# Side-chain edits in a minibinder against a bacterial DUF86 protein

The target is a DUF86 domain-containing protein from bacteria.

Target sequence: MRLESKKILEDIRSAAANILDFTKGKNFDDYVSDQMLRSAVERQFEIIGEALNRLAKFDAQTISKISYFERIISFRNILIHGYDVVDSAVVWDVIQKDLPELHNEIKAMIES

Starting binder sequence: MTYMEALNQAAAHLKRVAGEEIARSGGRMTKEEVERAVERVAEEFMRERGFELREPDLWVLTYIALALLESYRRAHQ

Here is the predicted structure of the unmutated complex.
């Protein structure tokens, strides 16, 4: 794996870890009621999507190992352009169902 | 118009249309019915603007519509 690719992967891992940390011990009602938390999470998803997009352009072989990376990029693109098109429930579901898988995949790739 | 501009308009359009259809059904649409309706509506919207809707984008639009269904059901217990 190229050194620059590993740096991009570390950016993704760090942003994913931040979201998991920010939401640790919280439920959906906590997330919906806390605008500062929602803004912080959304910023980290912007970082993840941008980094995935850079990796896809830079290292197609490495990006091909990330399951569903295009879905996460799509999610980020729609999230940053919406006038509340992406409800908090959608973001929360991605955190609960998809983000842990992404985080684990990235960790494994960095450690290998 | 770019693909991303069209997609953002499709998302807003879908949210309005899906909201109306869910309400009309009284929240009784199945997950599969929502998925098929999203595919039909979103693909047509994008095609009318000269684009072929990509699968990852359909996935996100489906998530949006399913969240509307859940929100409707919670509000009308």
């Amino acid at each position: 794996m190229r050194l620059e690719s590993k740096k991009i992967l570390e950016d993704i891992r760090s942003a994913a870890a931040n979201i998991l940390d920010f939401t640790k011990g919280k439920n959906f009602d906590d997330y919906v009621s806390d605008q500062m938390l929602r803004s912080a999470v959304e910023r980290q998803f912007e970082i993840i999507g941008e980094a995935l997009n850079r990796l896809a352009k830079f290292d197609a072989q490495t990006i091909s190992k990330i399951s569903y990376f295009e879905r996460i990029i799509s999610f980020r693109n729609i999230l940053i352009h919406g006038y509340d098109v992406v409800d908090s429930a959608v973001v929360w579901d991605v955190i609960q169902k998809d983000l842990p898988e992404l985080h684990n995949e990235i960790k494994a790739m960095i450690e290998s | 118009m770019t693909y991303m501009e069209a997609l953002n308009q499709a998302a807003a359009h879908l949210k309005r249309v899906a909201g109306e259809e869910i309400a009309r059904s009284g929240g009784r649409m199945t997950k599969e019915e929502v998925e098929r309706a999203v595919e039909r509506v979103a693909e047509e919207f994008m095609r009318e603007r000269g684009f072929e809707l990509r699968e990852p984008d359909l996935w996100v639009l489906t998530y949006i519509a399913l969240a509307l269904l859940e929100s409707y059901r919670r509000a009308h217990q």

Every structure and binding effect here is computed, not measured.

## p.Arg54Lys + p.Val60Ala

Binder loop residue Arg54 forms a salt bridge with target Glu70, while Val60, in helix 3, rests against target Ser74, Phe75 and Ile78. The variant is dropped, with worse predicted binding. Lys54 finds no stable partner and Ala60 keeps only Ser74, although binder Tyr63 gains a hydrogen bond to the backbone of target Val94. Lost hydrophobic packing is a plausible cause, but the edits are not separated.

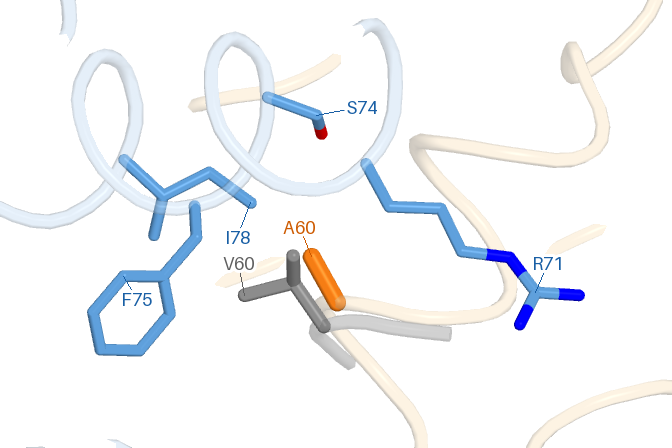
The p.Val60Ala edit beside target Arg71, Ser74, Phe75 and Ile78, with the old side chain gray, the new one orange and target residues blue. Each close-up shows one of several predicted models, with close polar atoms joined by dashes; the text counts only contacts that most of the models share.

## p.Ala11Met + p.Trp59Glu

Binder Ala11, in helix 1, touches target Val85; Trp59, in helix 3, lies against target Arg71 and Asp98. With these edits, predicted association seems to deteriorate sharply. No reliable pose emerges, so contacts cannot explain the loss.

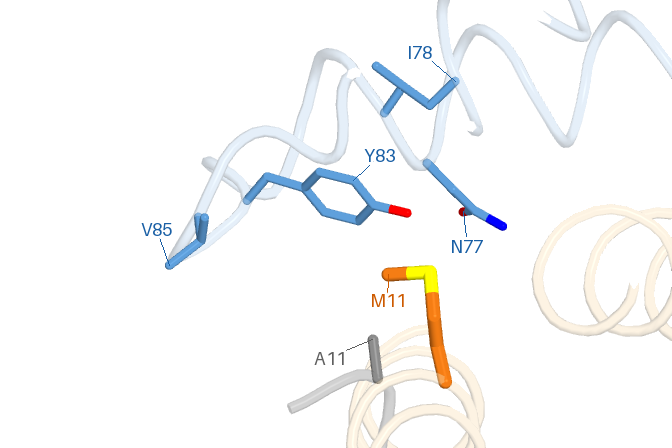
The p.Ala11Met edit near target Asn77, Ile78, Tyr83 and Val85.

## p.Met4His + p.Pro56Asn

Binder Met4, in helix 1, contacts target Asn77. Pro56, in helix 3, meets target Glu70 and Arg71, and its backbone hydrogen-bonds to target Ser74. The predicted effect on binding, judged against the best design so far, is a large reduction. The binder's placement becomes uncertain, and neither edit can be blamed alone.

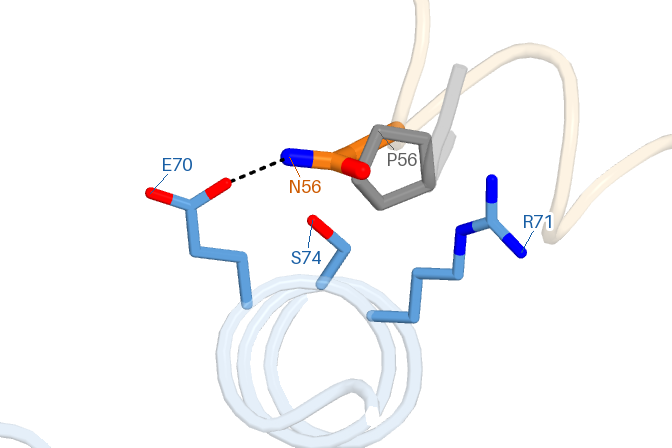
The p.Pro56Asn edit with target Glu70, Arg71 and Ser74.

## p.Ala11Val

Binder Ala11, which touches target Val85, becomes a small branched residue. Computationally, this variant binds far more favorably than the best design so far, still the starting sequence, and the edit is carried forward.

Val11 only grazes target Ile78. Elsewhere, binder Lys15 gains a salt bridge to target Asp84, binder Val60 and Ile64 reach target Leu79, and binder Asn8 leaves target His81. The benefit probably comes from a resettling of the interface more than from valine's own contact.

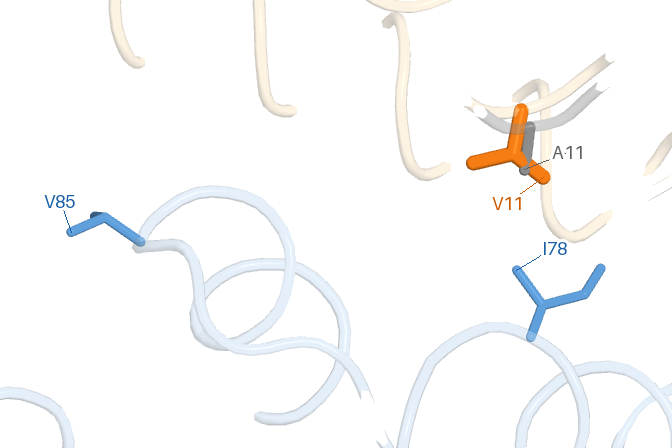
The p.Ala11Val edit near target Ile78 and Val85.

## p.Lys15Ile

Binder Lys15, in helix 1, now pairs with target Asp84 and Asp87. The variant is predicted to engage the target far less strongly than the best design so far. Ile15 makes no lasting contact. Binder Val60 and Ile64 lose target Leu79, and Tyr63 loses target Val94, while binder Ile64 and Arg74 pick up target Val90 and Phe28, respectively. The acidic patch likely needs a positive partner, which isoleucine cannot supply.

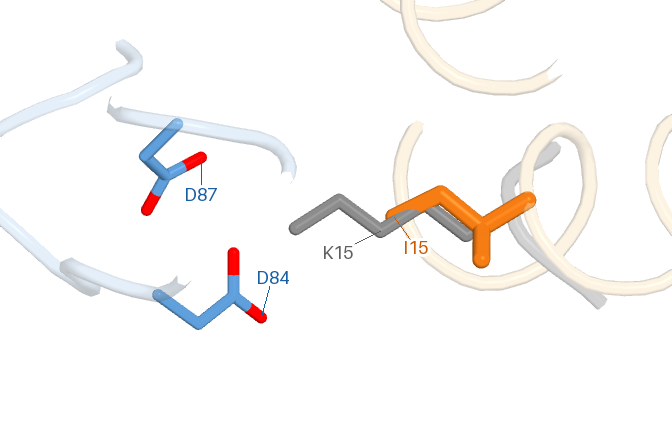
The p.Lys15Ile edit with target Asp84 and Asp87.

## p.Glu55Trp + p.Tyr63Phe

In binder helix 3, Glu55 forms a salt bridge with target Arg71. Tyr63 lies against target Val90, Asp93 and Val94 and hydrogen-bonds to Asp98. This variant is dropped; its predicted binding is far worse. Both edits remove polar groups that had partners, but without a trustworthy pose the cause stays open.

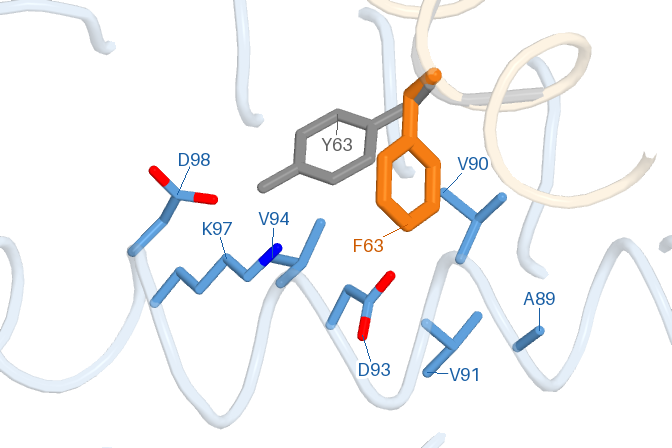
The p.Tyr63Phe edit, laid onto the earlier design's pose, among target residues including Val90, Asp93, Val94 and Asp98.

## p.Asp57His + p.Val60Thr

Also in binder helix 3, Asp57 hydrogen-bonds to target Ser74, and Val60 sits among target Ser74, Phe75, Ile78 and Leu79. With these edits, modelled association seems to deteriorate greatly. His57 merely leans on Ser74, while Thr60 hydrogen-bonds to it, keeps Ile78 and Leu79, and loses Phe75. A hydroxyl may be costly in this mostly nonpolar patch, though losing the aspartate could matter as much.

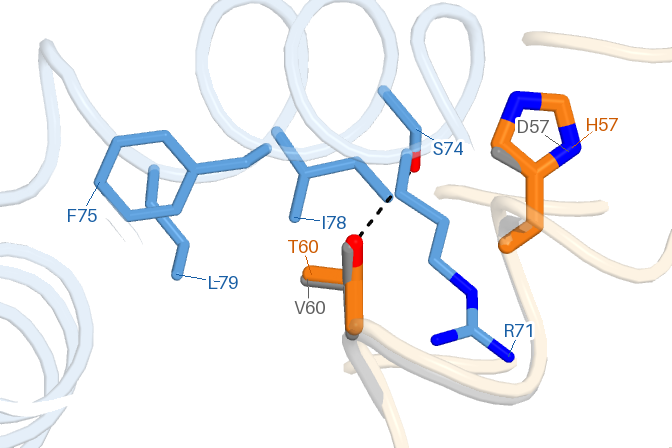
The p.Asp57His + p.Val60Thr edits with target Arg71, Ser74, Phe75, Ile78 and Leu79.

## p.Tyr63Lys

Binder Tyr63 covers target Val90, Asp93 and Val94, with a hydrogen bond to Asp98. The predicted effect of lysine, judged against the best design so far, is an improvement, and the edit is kept. Lys63 retains Val90 and Val94 and forms salt bridges with Asp93 and Asp98. Its hydrocarbon stem probably stands in for the ring, while its charged tip better suits the aspartates.

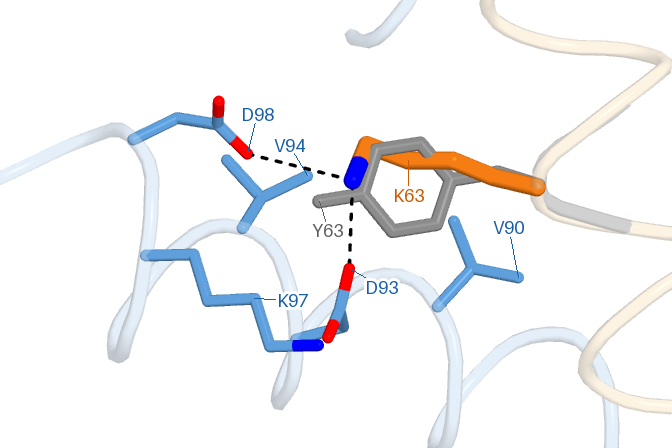
The p.Tyr63Lys edit with target Val90, Asp93, Val94, Lys97 and Asp98.

## p.Leu7Gly

Binder Leu7, in helix 1, rests on target Ile78. Computationally, the glycine variant binds less favorably than the best design so far. Gly7 hardly reaches Ile78, although binder Tyr3 now touches target Asn77 and binder Asp57 touches Ile78. Removing the side chain likely costs hydrophobic contact and may loosen the helix.

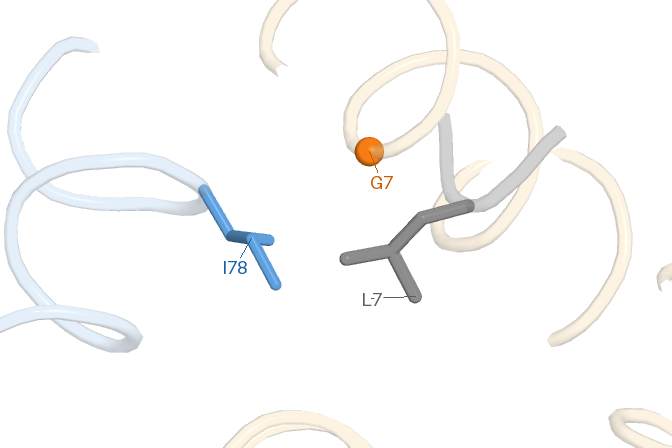
The p.Leu7Gly edit beside target Ile78.

## p.Leu7Val

The same binder leucine, against target Ile78, is shortened to valine. This variant is expected to engage the target about as strongly as the best design so far, and Leu7 stays. Val7 still meets Ile78, suggesting that a smaller aliphatic group suffices.

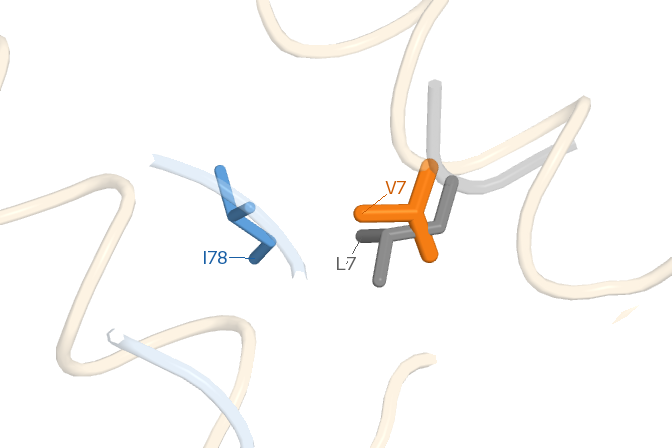
The p.Leu7Val edit beside target Ile78.

## p.Leu7Phe

An aromatic ring replaces binder Leu7 at its contact with target Ile78. The variant is dropped, as it is predicted to bind worse. Phe7 also touches Ile78, so the contacts do not explain the decline; the larger, rigid ring may fit less comfortably.

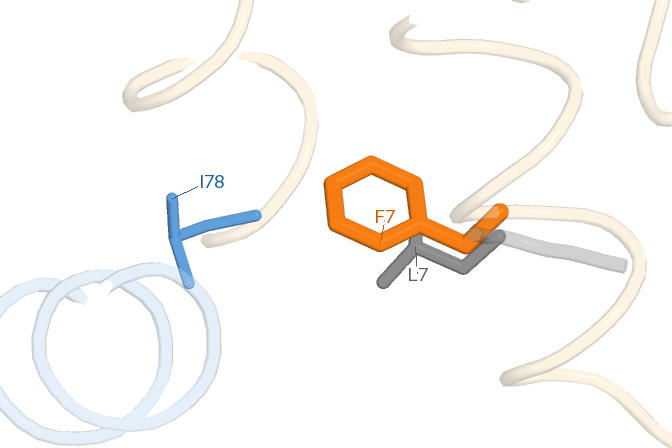
The p.Leu7Phe edit beside target Ile78.

## p.Trp59Glu

Binder Trp59, lying against target Arg71 and Asp98, is now edited alone. With glutamate, predicted association seems to deteriorate steeply. Glu59 contacts Arg71 and forms a salt bridge with it, and binder Asp57 reaches target Ile78. However, binder Arg54 and Glu55 lose their salt bridges, and the Pro56 backbone loses its bond to target Ser74. The broad indole probably seats this whole stretch in a way that a new charge pair cannot.

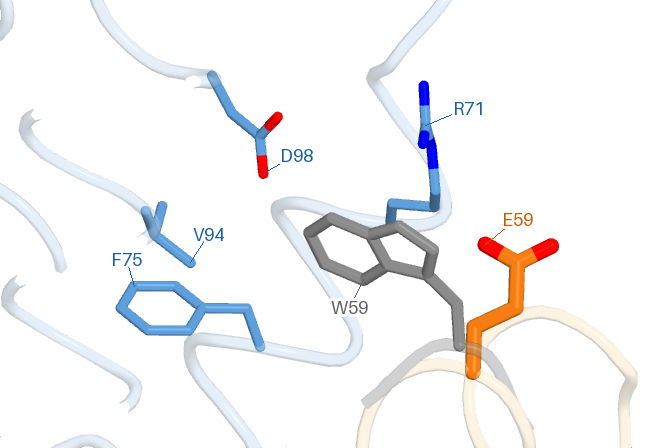
The p.Trp59Glu edit with target Arg71, Phe75, Val94 and Asp98.

## p.Arg54Lys

This edit keeps the positive charge of binder Arg54, the loop partner of target Glu70. Its predicted effect on binding, judged against the best design so far, is neutral, and it is not adopted. Lys54 holds no persistent contact, so the salt bridge appears dispensable. That points to p.Val60Ala as the likelier cause of the first variant's loss, although the background differs.

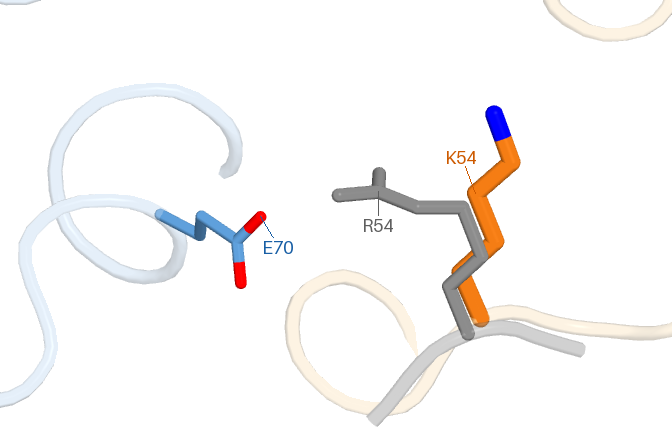
The p.Arg54Lys edit near target Glu70.

## p.Leu68Ile

Binder Leu68, in helix 3, touches target Val86. Computationally, the variant binds comparably to the best design so far, which keeps its leucine. Ile68 preserves the contact, presumably because the isomers offer similar nonpolar surfaces.

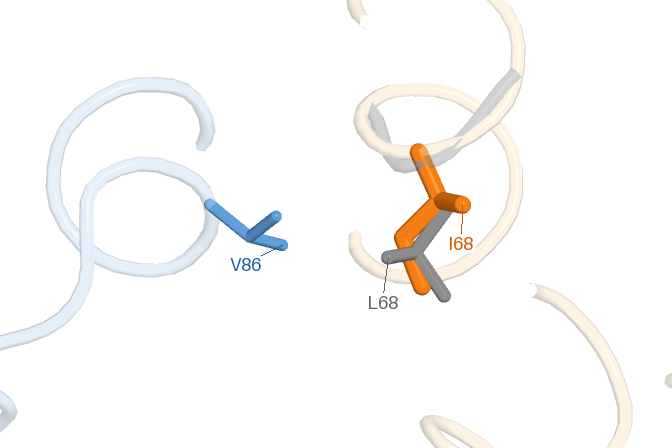
The p.Leu68Ile edit beside target Val86.

## p.Ala65Gly + p.Ser71Leu

Neither Ala65 nor Ser71, both in binder helix 3, touches the target consistently. The variant is predicted to engage the target more strongly than the best design so far, and both edits are carried forward.

Leu71 nestles against target Phe28, Val85, Val86 and Ala89, and binder Lys15 also reaches Val86. Gly65 still lacks a stable partner. Covering this hydrophobic patch is the likely benefit, but no variant isolates either edit.

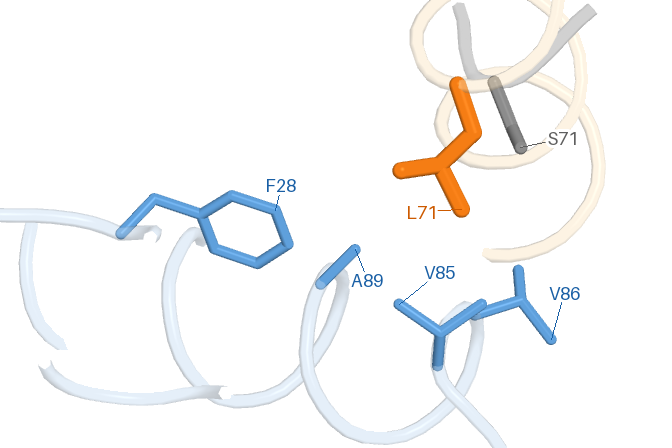
The p.Ser71Leu edit with target Phe28, Val85, Val86 and Ala89.

## p.Pro56Tyr

Binder Pro56 contacts target Glu70 and Arg71, with a backbone hydrogen bond to target Ser74. The variant shows no real gain or loss in predicted binding, so proline stays. Tyr56 makes the same contacts, suggesting that they do not depend on the proline ring.

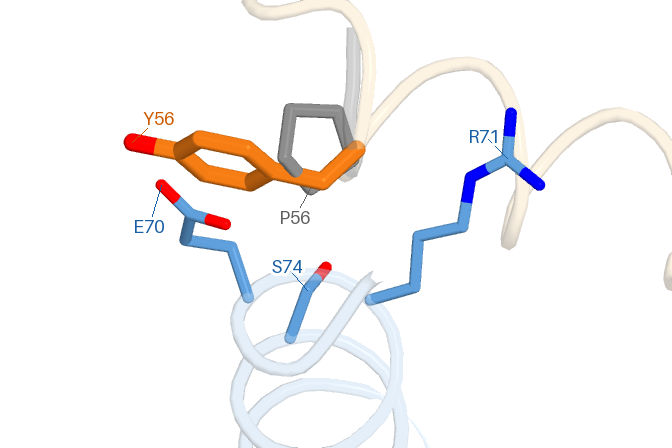
The p.Pro56Tyr edit with target Glu70, Arg71 and Ser74.

## The final design and what the predictions favor

The best design overall carries p.Ala11Val + p.Tyr63Lys + p.Ala65Gly + p.Ser71Leu. Its interface is modelled with confidence, and its predicted binding is far better than that of the starting design.

Final binder sequence: MTYMEALNQAVAHLKRVAGEEIARSGGRMTKEEVERAVERVAEEFMRERGFELREPDLWVLTKIGLALLELYRRAHQ

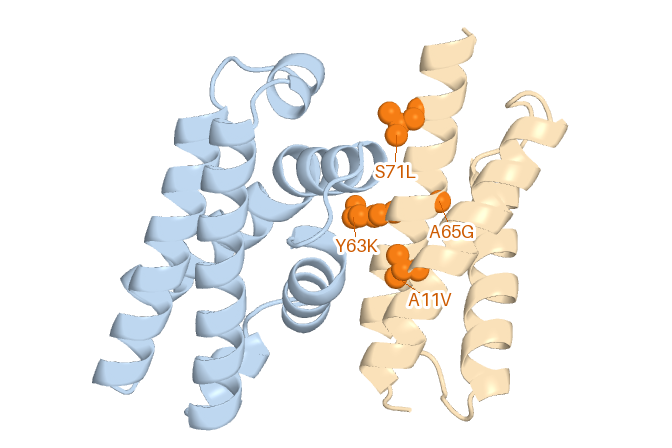
The final complex, with the target pale blue, the binder pale orange and side chains that differ from the start as orange spheres.

The predictions favor positive charge opposite the target's aspartates: binder Lys15 facing Asp84 and Asp87, and binder Lys63 facing Asp93 and Asp98. They also favor a broad aromatic at binder position 59 against target Arg71 and, on the evidence of paired edits, aliphatic residues at position 60 against target Phe75, Ile78 and Leu79 and at position 71 by target Phe28 and Val86. In binder helix 1, valine suits position 11, and leucine or valine suits position 7. Lysine at 54, tyrosine at 56 and isoleucine at 68 are tolerated without benefit.

The same predictions argue against trading the charge at binder position 15 for a hydrophobic group, putting an acid at 59, or using glycine or phenylalanine at 7. Less certainly, they discourage a smaller or more polar side chain at 60.